# An antibody Fv against the SgrAlc control protein

The target was the SgrAlc control protein from Pseudomonadota, possibly just one domain of it. Its site was an arginine-rich surface formed by helices and adjoining loops.

Target: MGPTSNFGPVIRSLRQRQRWSQERLAELANLNRTYVGEIERGDVVPSLLTAHKLAVALQTPLSVLIARCEHRATACGSGKPAGN

Starting Fv: VH: QVQLVQSGAEVKKPGSSVKVSCKASGGTLSRHVVGWVRQAPGQGLEWVGSVTPIFDTINYARKFQGRVTITADKSSNIAYMELTSLRFEDTAVYYCARDSGYDDPYDISDDQFGMGVWGQGTTVTVSS VL: QSALTQPPSASGSPGQSVTISCTGTYNNIGGYDYISWYQQHAGKVPKLMIFEVNERPSGVPDRFSGSKSGNTASLTVSGLQAEDEADYYCSSIDDDEQIDVFGGGTKLTVL

Backbone model:
Amino acid sequence: MGPTSNFGPVIRSLRQRQRWSQERLAELANLNRTYVGEIERGDVVPSLLTAHKLAVALQTPLSVLIARCEHRATACGSGKPAGN
Amino acid sequence: QVQLVQSGAEVKKPGSSVKVSCKASGGTLSRHVVGWVRQAPGQGLEWVGSVTPIFDTINYARKFQGRVTITADKSSNIAYMELTSLRFEDTAVYYCARDSGYDDPYDISDDQFGMGVWGQGTTVTVSS
Amino acid sequence: QSALTQPPSASGSPGQSVTISCTGTYNNIGGYDYISWYQQHAGKVPKLMIFEVNERPSGVPDRFSGSKSGNTASLTVSGLQAEDEADYYCSSIDDDEQIDVFGGGTKLTVL
């Protein structure tokens, strides 16, 4: 799976770490809540501008978000179970 | 290495209040979820609430809603939990904990999102 | 208090494997990956053993592993050793209420 297919799960994980609802993240990113839900589920691929808004809201550099998407296995290491 | 040091043990009467402090050293609290967990004698772990100082995101377990106030002082690197209207069943060890994330937002090495840093615990005893 | 169900006890002999379950709902286990496991020896502070379902912090031996299937998360301790005798707690976040929850804990006895 490519980096764009991992973006939703990365955003969801960072949001959940903050104990935020999707509505709260949408407010902080100046996005519609339904759109945040679609992004997290992978139903849409966000623009670079939208990805940056999410990065700012999460106070996580966009480069870090992209790095996590590209290196999905970084959190899993060499011992990551198959499937996800 | 980040460490959390909590204030000392307290003995309180029913109906009074207690405020426990949690100071970080070797790291900070600002960008991290700081949680409060208690454990009554012989019992399991019980979530009290949390704060993420940079976002001022505060969450309380429903059981404590209305009796607990959690705060953080970003400049002093200290978090606080105050529990009011104390009851005998509030007798417990109160832990603060911080997630394992790194202070530098650009450092993603070994990023860990669980509560990996724990204070030593503060014993609060409620007795007449 | 806890929406997560763990068995109150588990046991195994040295060198064997033991699996501890943690059952919840879609909103705190099945649909989400913010699931952690903590070890607590008597009189000690809790220690994070597993985060994000199956990730190990640095310094945690690889004989500790996590998984989930449906609404049940599992901690497996393989190559059981005497020092593994402790209480084990699962934890997650309820995505609807944005609050943390702990399981009731499992006392692991090494026979």

HC and LC mark the binder's heavy and light chains, each numbered sequentially; residues without either label are the target's. All structures and outcomes here were computed, and none was measured.

## Around Arg17 and Arg19

Round 1 combined HC p.Ile54Met + p.Asn59Trp with LC p.Glu55Ile + p.Asp100Gln. HC Ile54 had rested on Gln59 and HC Asn59 on Arg19, while LC Asp100 formed a salt bridge with Arg19 and LC Glu55 had no stable partner. Computed binding went down from the start, and no reliable pose emerged. Removing the charge opposite Arg19 was one possible cause.

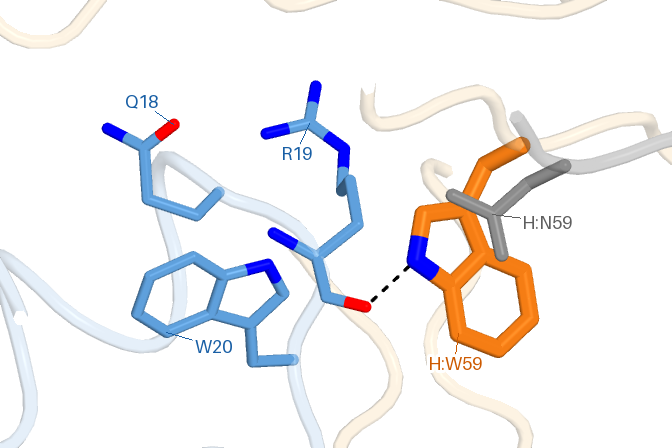
HC p.Asn59Trp is shown near Gln18, Arg19 and Trp20, with the old side chain gray, the new one orange and target residues blue. Throughout, dashed lines are the polar contacts of just the one model drawn; the text goes by what most predictions agree on, which may be fewer bonds.

Round 2 tried HC p.Asp99Trp with LC p.Tyr32Asn + p.Tyr34Ser + p.Asp100Tyr. HC Asp99 and LC Asp100 had paired with Arg17 and Arg19 respectively. LC Tyr32 lay against Arg12 and Gln16, and LC Tyr34 grazed Gln16, Arg17 and Arg19. The set was predicted to be severely damaging. The complex could not be placed with confidence, perhaps because acidic partners and aromatic surface vanished together.

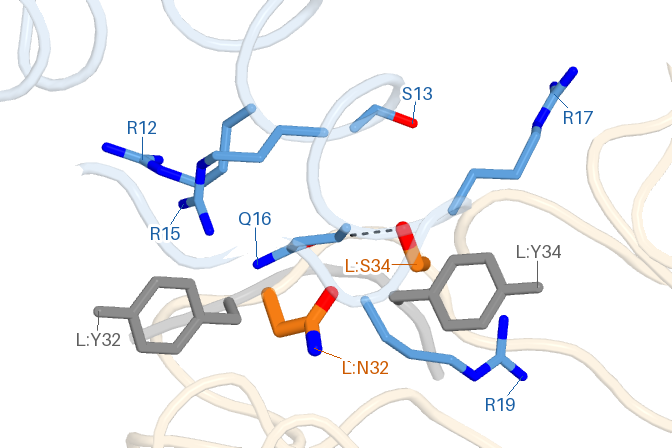
LC p.Tyr32Asn + p.Tyr34Ser appear with Arg12, Gln16, Arg17 and Arg19.

Round 3 made a single swap, LC p.Gln98Glu, where glutamine had packed against Arg19, Trp20 and Ser21. The modelled interface deteriorated. The glutamate kept the Arg19 and Trp20 contacts and hydrogen-bonded to Ser21, though LC Tyr32 lost Arg12. The new bonds may not have repaid the cost of stripping water from a carboxylate.

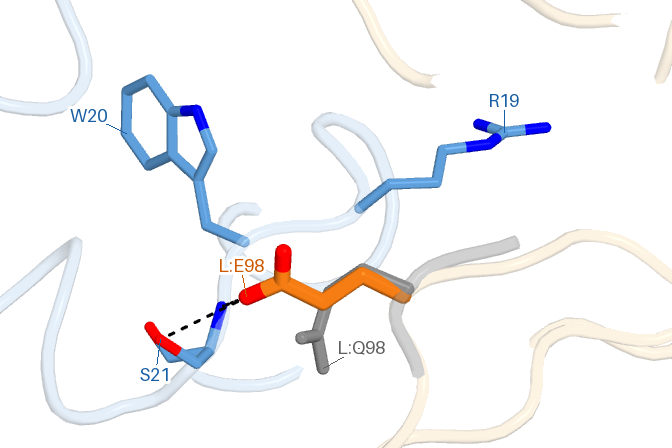
LC p.Gln98Glu is drawn beside Arg19, Trp20 and Ser21.

## The Gln16 face and the Trp20 patch

Round 4 paired HC p.Met115Ile with LC p.Tyr32Trp. The methionine had only brushed Arg19, and the tyrosine had covered Arg12 and Gln16. The pair was predicted to strengthen binding and became the running best. LC Trp32 lay on Gln16 and Arg19, while HC Ile115 stayed marginal. The pose shifted, adding HC Ile108 contacts with Arg68 and His71 but losing bonds to Arg15, Gln18 and Trp20. The broader indole ring plausibly helped, although neither swap was tested alone.

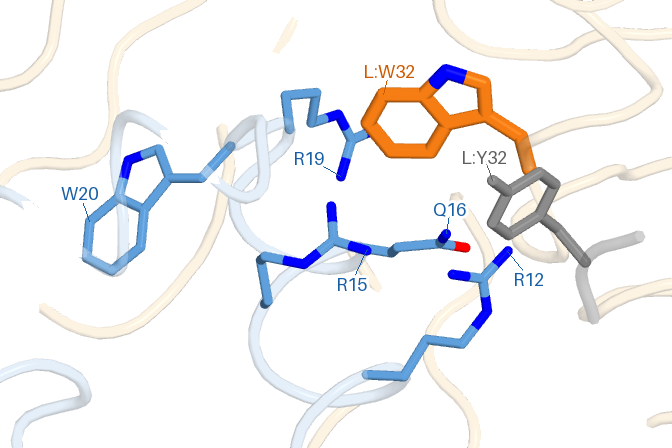
LC p.Tyr32Trp is shown with Arg12, Gln16 and Arg19.

Round 5 brought HC p.Phe55Ile + p.Asp111Tyr + p.Ile115Tyr and LC p.Tyr34Asp. HC Phe55 had sat among Gln18, Trp20, Leu58 and Gln59, HC Asp111 had bridged to Arg68, and HC Ile115 had skimmed Arg19. LC Tyr34 had spanned Gln16, Arg17 and Arg19, with hydrogen bonding. This variant was expected to reduce affinity relative to the running best. In a shifted pose, HC Ile55 kept only Trp20 and LC Asp34 only Gln16. HC Tyr111 reached Leu14, Thr60 and Val64, and HC Tyr115 bonded to Arg19, but these gains apparently fell short of the losses.

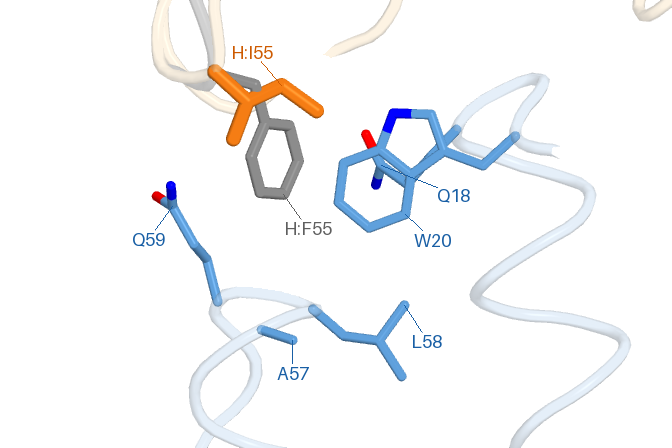
HC p.Phe55Ile appears among Gln18, Trp20, Leu58 and Gln59.

## From Arg68 across to Arg12

Round 6 tested HC p.Asp107Gln with LC p.Glu55Tyr. The aspartate had lightly touched Arg68, and the glutamate had no consistent contact. Computed binding fell. HC Gln107 found no partner, and LC Tyr55 merely grazed Arg72 and Lys80. The pose moved and the salt bridge from HC Asp111 to Arg68 broke, suggesting that even peripheral acids helped orient the Fv on this basic surface.

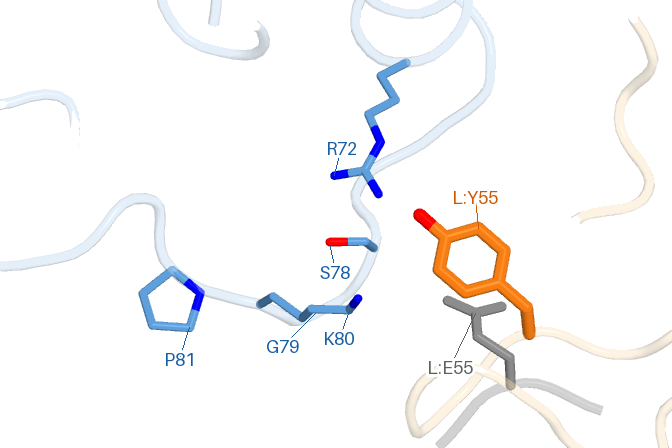
LC p.Glu55Tyr is drawn near Arg72 and Lys80.

Round 7 combined HC p.Phe55Leu + p.Ile115Glu with LC p.Asp33Tyr + p.Asn54Arg. HC Phe55 had occupied the Trp20 patch, HC Ile115 bordered Arg19, and LC Asn54 made no lasting contact. LC Asp33 had a salt bridge to Arg12 and a backbone hydrogen bond to Gln16. Binding was predicted to weaken sharply, and no dependable pose remained. Losing the Arg12 partner while adding an arginine may have clashed with the target's positive charge.

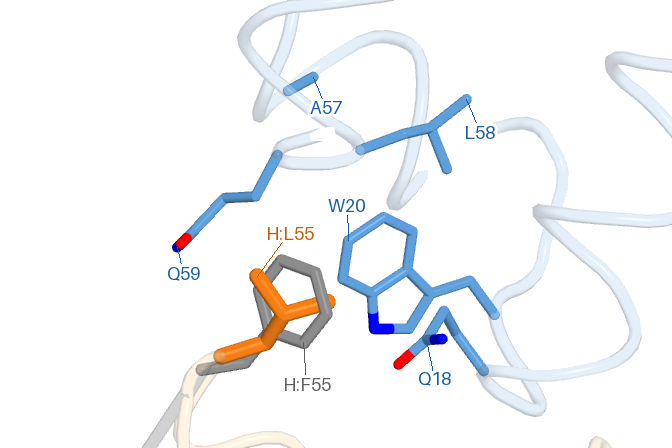
HC p.Phe55Leu is shown with Gln18, Trp20, Leu58 and Gln59.

Round 8 changed that same Arg12 partner alone, with LC p.Asp33Glu. This conservative swap was predicted to be damaging. The backbone bond to Gln16 survived, but the salt bridge disappeared, as did the LC Gly31 backbone bond to Arg12. With the charge unchanged, the extra methylene probably put the carboxylate out of position.

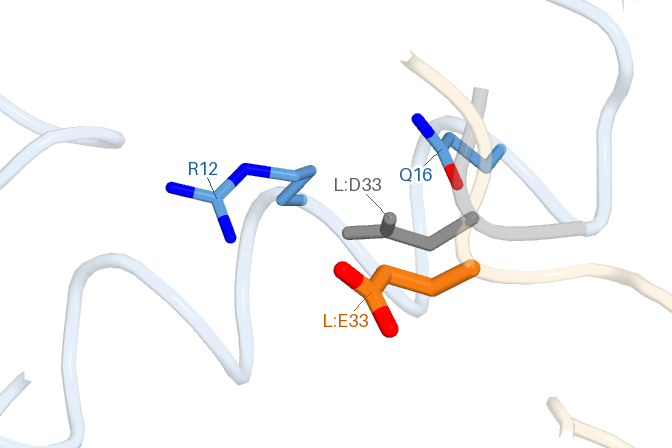
LC p.Asp33Glu appears beside Arg12 and Gln16.

## Arg17 and the Arg19–Ser21 loop

Round 9 introduced HC p.Asp99Gly + p.Phe113Asp. Both old residues had engaged Arg17, the aspartate by charge and the phenylalanine by packing. The modelled interface deteriorated. HC Gly99 made no stable contact, and HC Asp113 lay against Arg17 without forming a salt bridge. A nearby acid was apparently no substitute for a well-aimed one, and glycine may also have loosened the loop.

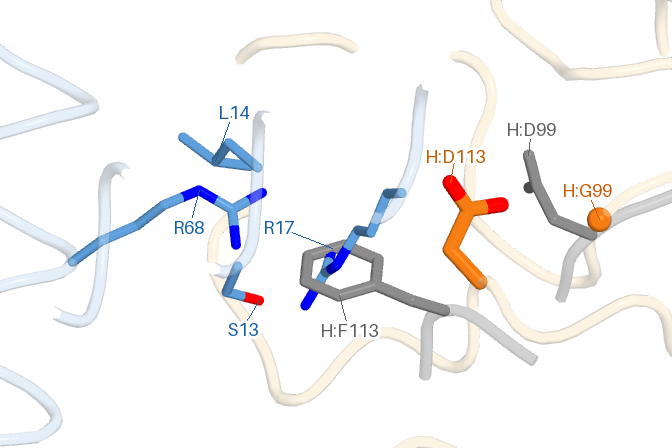
HC p.Asp99Gly + p.Phe113Asp are drawn with Ser13, Leu14, Arg17 and Arg68.

Round 10 tried LC p.Gln98Tyr. In the running best, the glutamine only skimmed Arg19, Trp20, Ser21 and Arg24. The swap was predicted to be advantageous and was carried forward. Tyrosine settled against Arg19, Trp20 and Ser21. Together with the earlier glutamate result, this suggested that the loop preferred a broad, neutral surface to added charge.

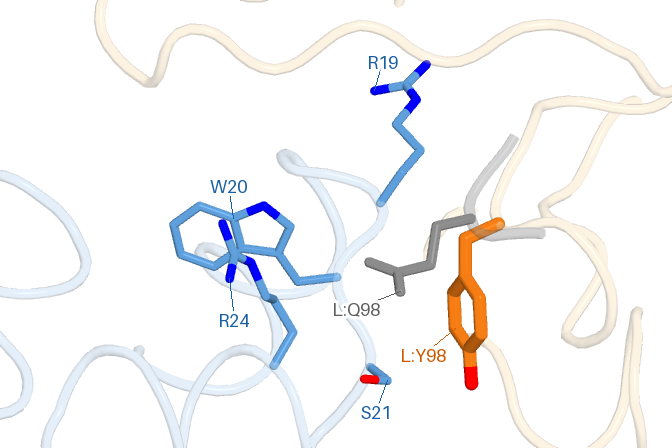
LC p.Gln98Tyr is shown against Arg19, Trp20, Ser21 and Arg24.

Round 11 joined HC p.Phe55Ala + p.Gln112Tyr + p.Phe113Gln to LC p.Ile35Val. HC Phe55 had filled the Trp20 patch, and HC Phe113 had contacted Ser13, Leu14, Arg17 and Arg68. HC Gln112 and LC Ile35 had no regular partners. Computed binding went up, making this the running best.

In the shifted pose, HC Tyr112 packed on Arg17, HC Ala55 only brushed Trp20 and Arg24, and HC Gln113 and LC Val35 had no steady contacts. HC Thr52, Pro53 and Ile54 closed on Gln18, while LC Tyr98 lost Trp20. Alanine may have let its loop move closer as tyrosine took over aromatic cover of Arg17, but no single swap could be credited.

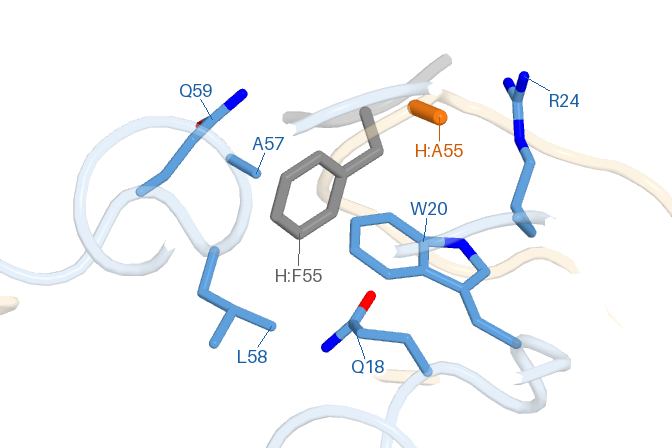
HC p.Phe55Ala appears with Gln18, Trp20, Arg24, Leu58 and Gln59.

## The first LC loop and its surroundings

Round 12 tested HC p.Val33His with LC p.Trp32Ile + p.Tyr34Phe + p.Glu55Tyr. HC Val33 had grazed Arg17 and Arg19, and LC Glu55 lacked a steady partner. LC Trp32 had covered Gln16 and Trp20, while LC Tyr34 lay along Gln16, Arg17 and Arg19, hydrogen-bonding to the last. The set was expected to reduce affinity. LC Ile32 scarcely reached Gln16, LC Phe34 lost Arg19, and the shifted pose gave up the HC packing on Gln18. Those losses probably outweighed new bonds from HC His33 to Arg19 and from LC Tyr55 to the Ala75 backbone.

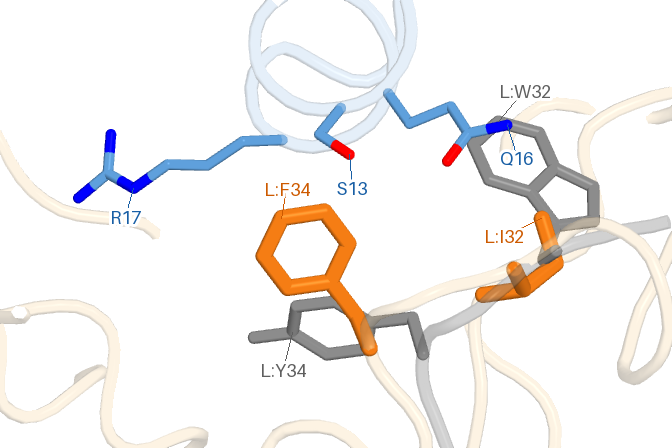
LC p.Trp32Ile + p.Tyr34Phe are shown near Ser13, Gln16 and Arg17, with the old binder laid onto the new pose.

Round 13 combined HC p.Ser109Tyr with LC p.Gly31Trp + p.Trp32Lys + p.Asp100Gln. HC Ser109 had brushed Arg68, and the LC Gly31 backbone had bonded to Arg12. LC Trp32 had lain on Gln16 and Trp20, and LC Asp100 had paired with Arg19. Computed binding dropped steeply, leaving no trustworthy pose. Crowding at the glycine site and a more positive binder were both plausible causes.

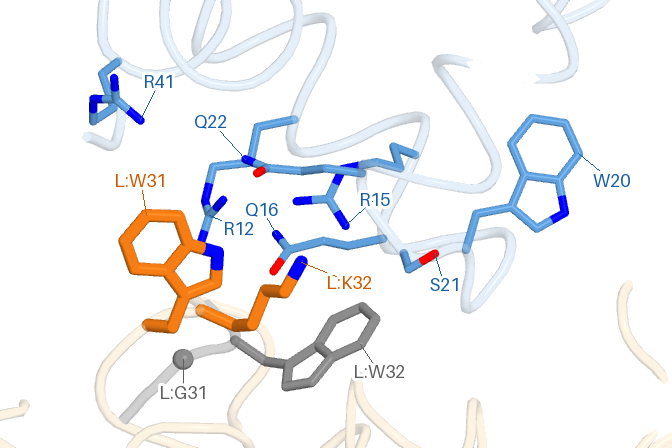
LC p.Gly31Trp + p.Trp32Lys appear near Arg12, Gln16 and Trp20, with the variant laid onto the earlier design's pose.

## Pro61 and the Gln16–Arg19 stretch

Round 14 paired HC p.Tyr106Asp with LC p.Asp100Glu. The tyrosine had rested on Pro61, and the aspartate had bridged to Arg19. The pair was predicted to be tolerated, with essentially no change, and was not carried forward. HC Asp106 only skimmed Pro61 and Val64, but LC Glu100 kept the salt bridge and HC Val33 gained Arg19. This acid site seemed more forgiving of length than LC position 33.

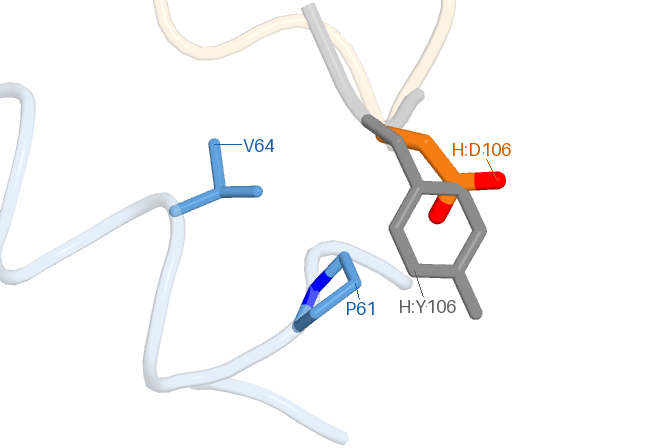
HC p.Tyr106Asp is drawn beside Pro61 and Val64.

Round 15 reverted to starting residues with HC p.Tyr112Gln and LC p.Trp32Tyr. HC Tyr112 had packed on Arg17, and LC Trp32 on Gln16 and Trp20. The modelled interface deteriorated greatly. HC Gln112 hardly reached Arg17, and LC Tyr32 kept only Gln16. As the pose shifted, Arg17 traded its salt bridge with LC Glu52 for one with HC Asp99. One or both of the replaced rings probably mattered, especially with HC Phe113 already gone.

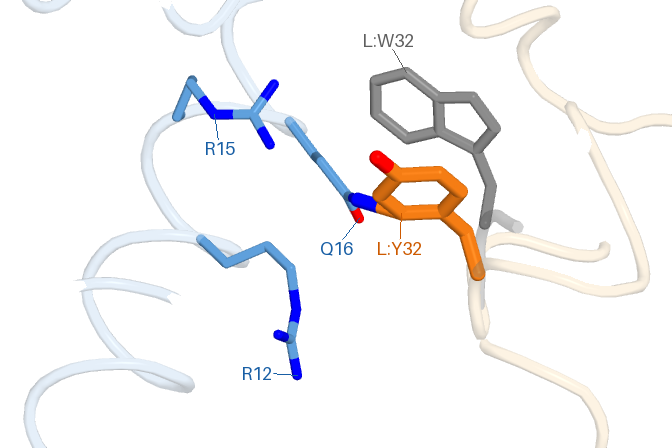
LC p.Trp32Tyr is shown with Arg12, Arg15 and Gln16, with the old binder laid onto the new pose.

## What this target wants

The best design came from round 11, with a confidently modelled interface and far better predicted binding than the start. It carried HC p.Phe55Ala + p.Gln112Tyr + p.Phe113Gln + p.Met115Ile and LC p.Tyr32Trp + p.Ile35Val + p.Gln98Tyr.

Final Fv: VH: QVQLVQSGAEVKKPGSSVKVSCKASGGTLSRHVVGWVRQAPGQGLEWVGSVTPIADTINYARKFQGRVTITADKSSNIAYMELTSLRFEDTAVYYCARDSGYDDPYDISDDYQGIGVWGQGTTVTVSS VL: QSALTQPPSASGSPGQSVTISCTGTYNNIGGWDYVSWYQQHAGKVPKLMIFEVNERPSGVPDRFSGSKSGNTASLTVSGLQAEDEADYYCSSIDDDEYIDVFGGGTKLTVL

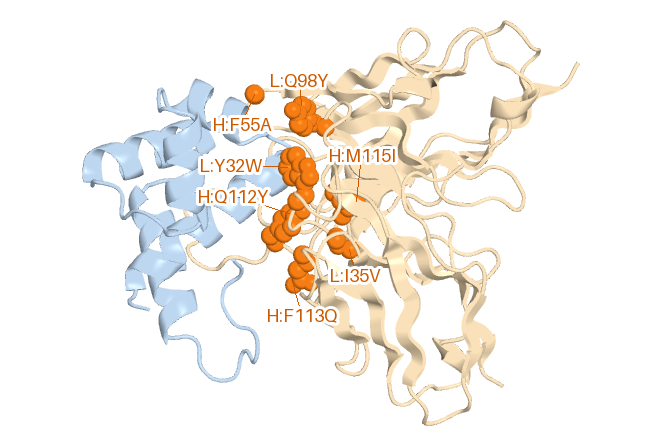
The whole final complex is shown with the target pale blue, the binder pale orange and side chains that differ from the start as orange spheres.

The predictions favored well-placed acids opposite the arginines: LC Asp33 for Arg12, HC Asp110 and LC Glu52 for Arg17, and aspartate or glutamate at LC position 100 for Arg19. They also favored broad rings, with LC Trp32 on Gln16 and Trp20, LC Tyr34 along Gln16 to Arg19, LC Tyr98 at Ser21 and HC Tyr112 on Arg17. HC Ile54 and Ile108 supplied nonpolar packing near Leu58 and Val64, HC Tyr102 bonded to Arg68, and HC position 55 could be small in this setting.

The predictions argued against lengthening LC Asp33 or placing glutamate at LC position 98. Less certainly, since those swaps came in groups, they also disfavored neutralizing LC Asp100, adding positive charge, or shrinking the rings at LC positions 32 and 34.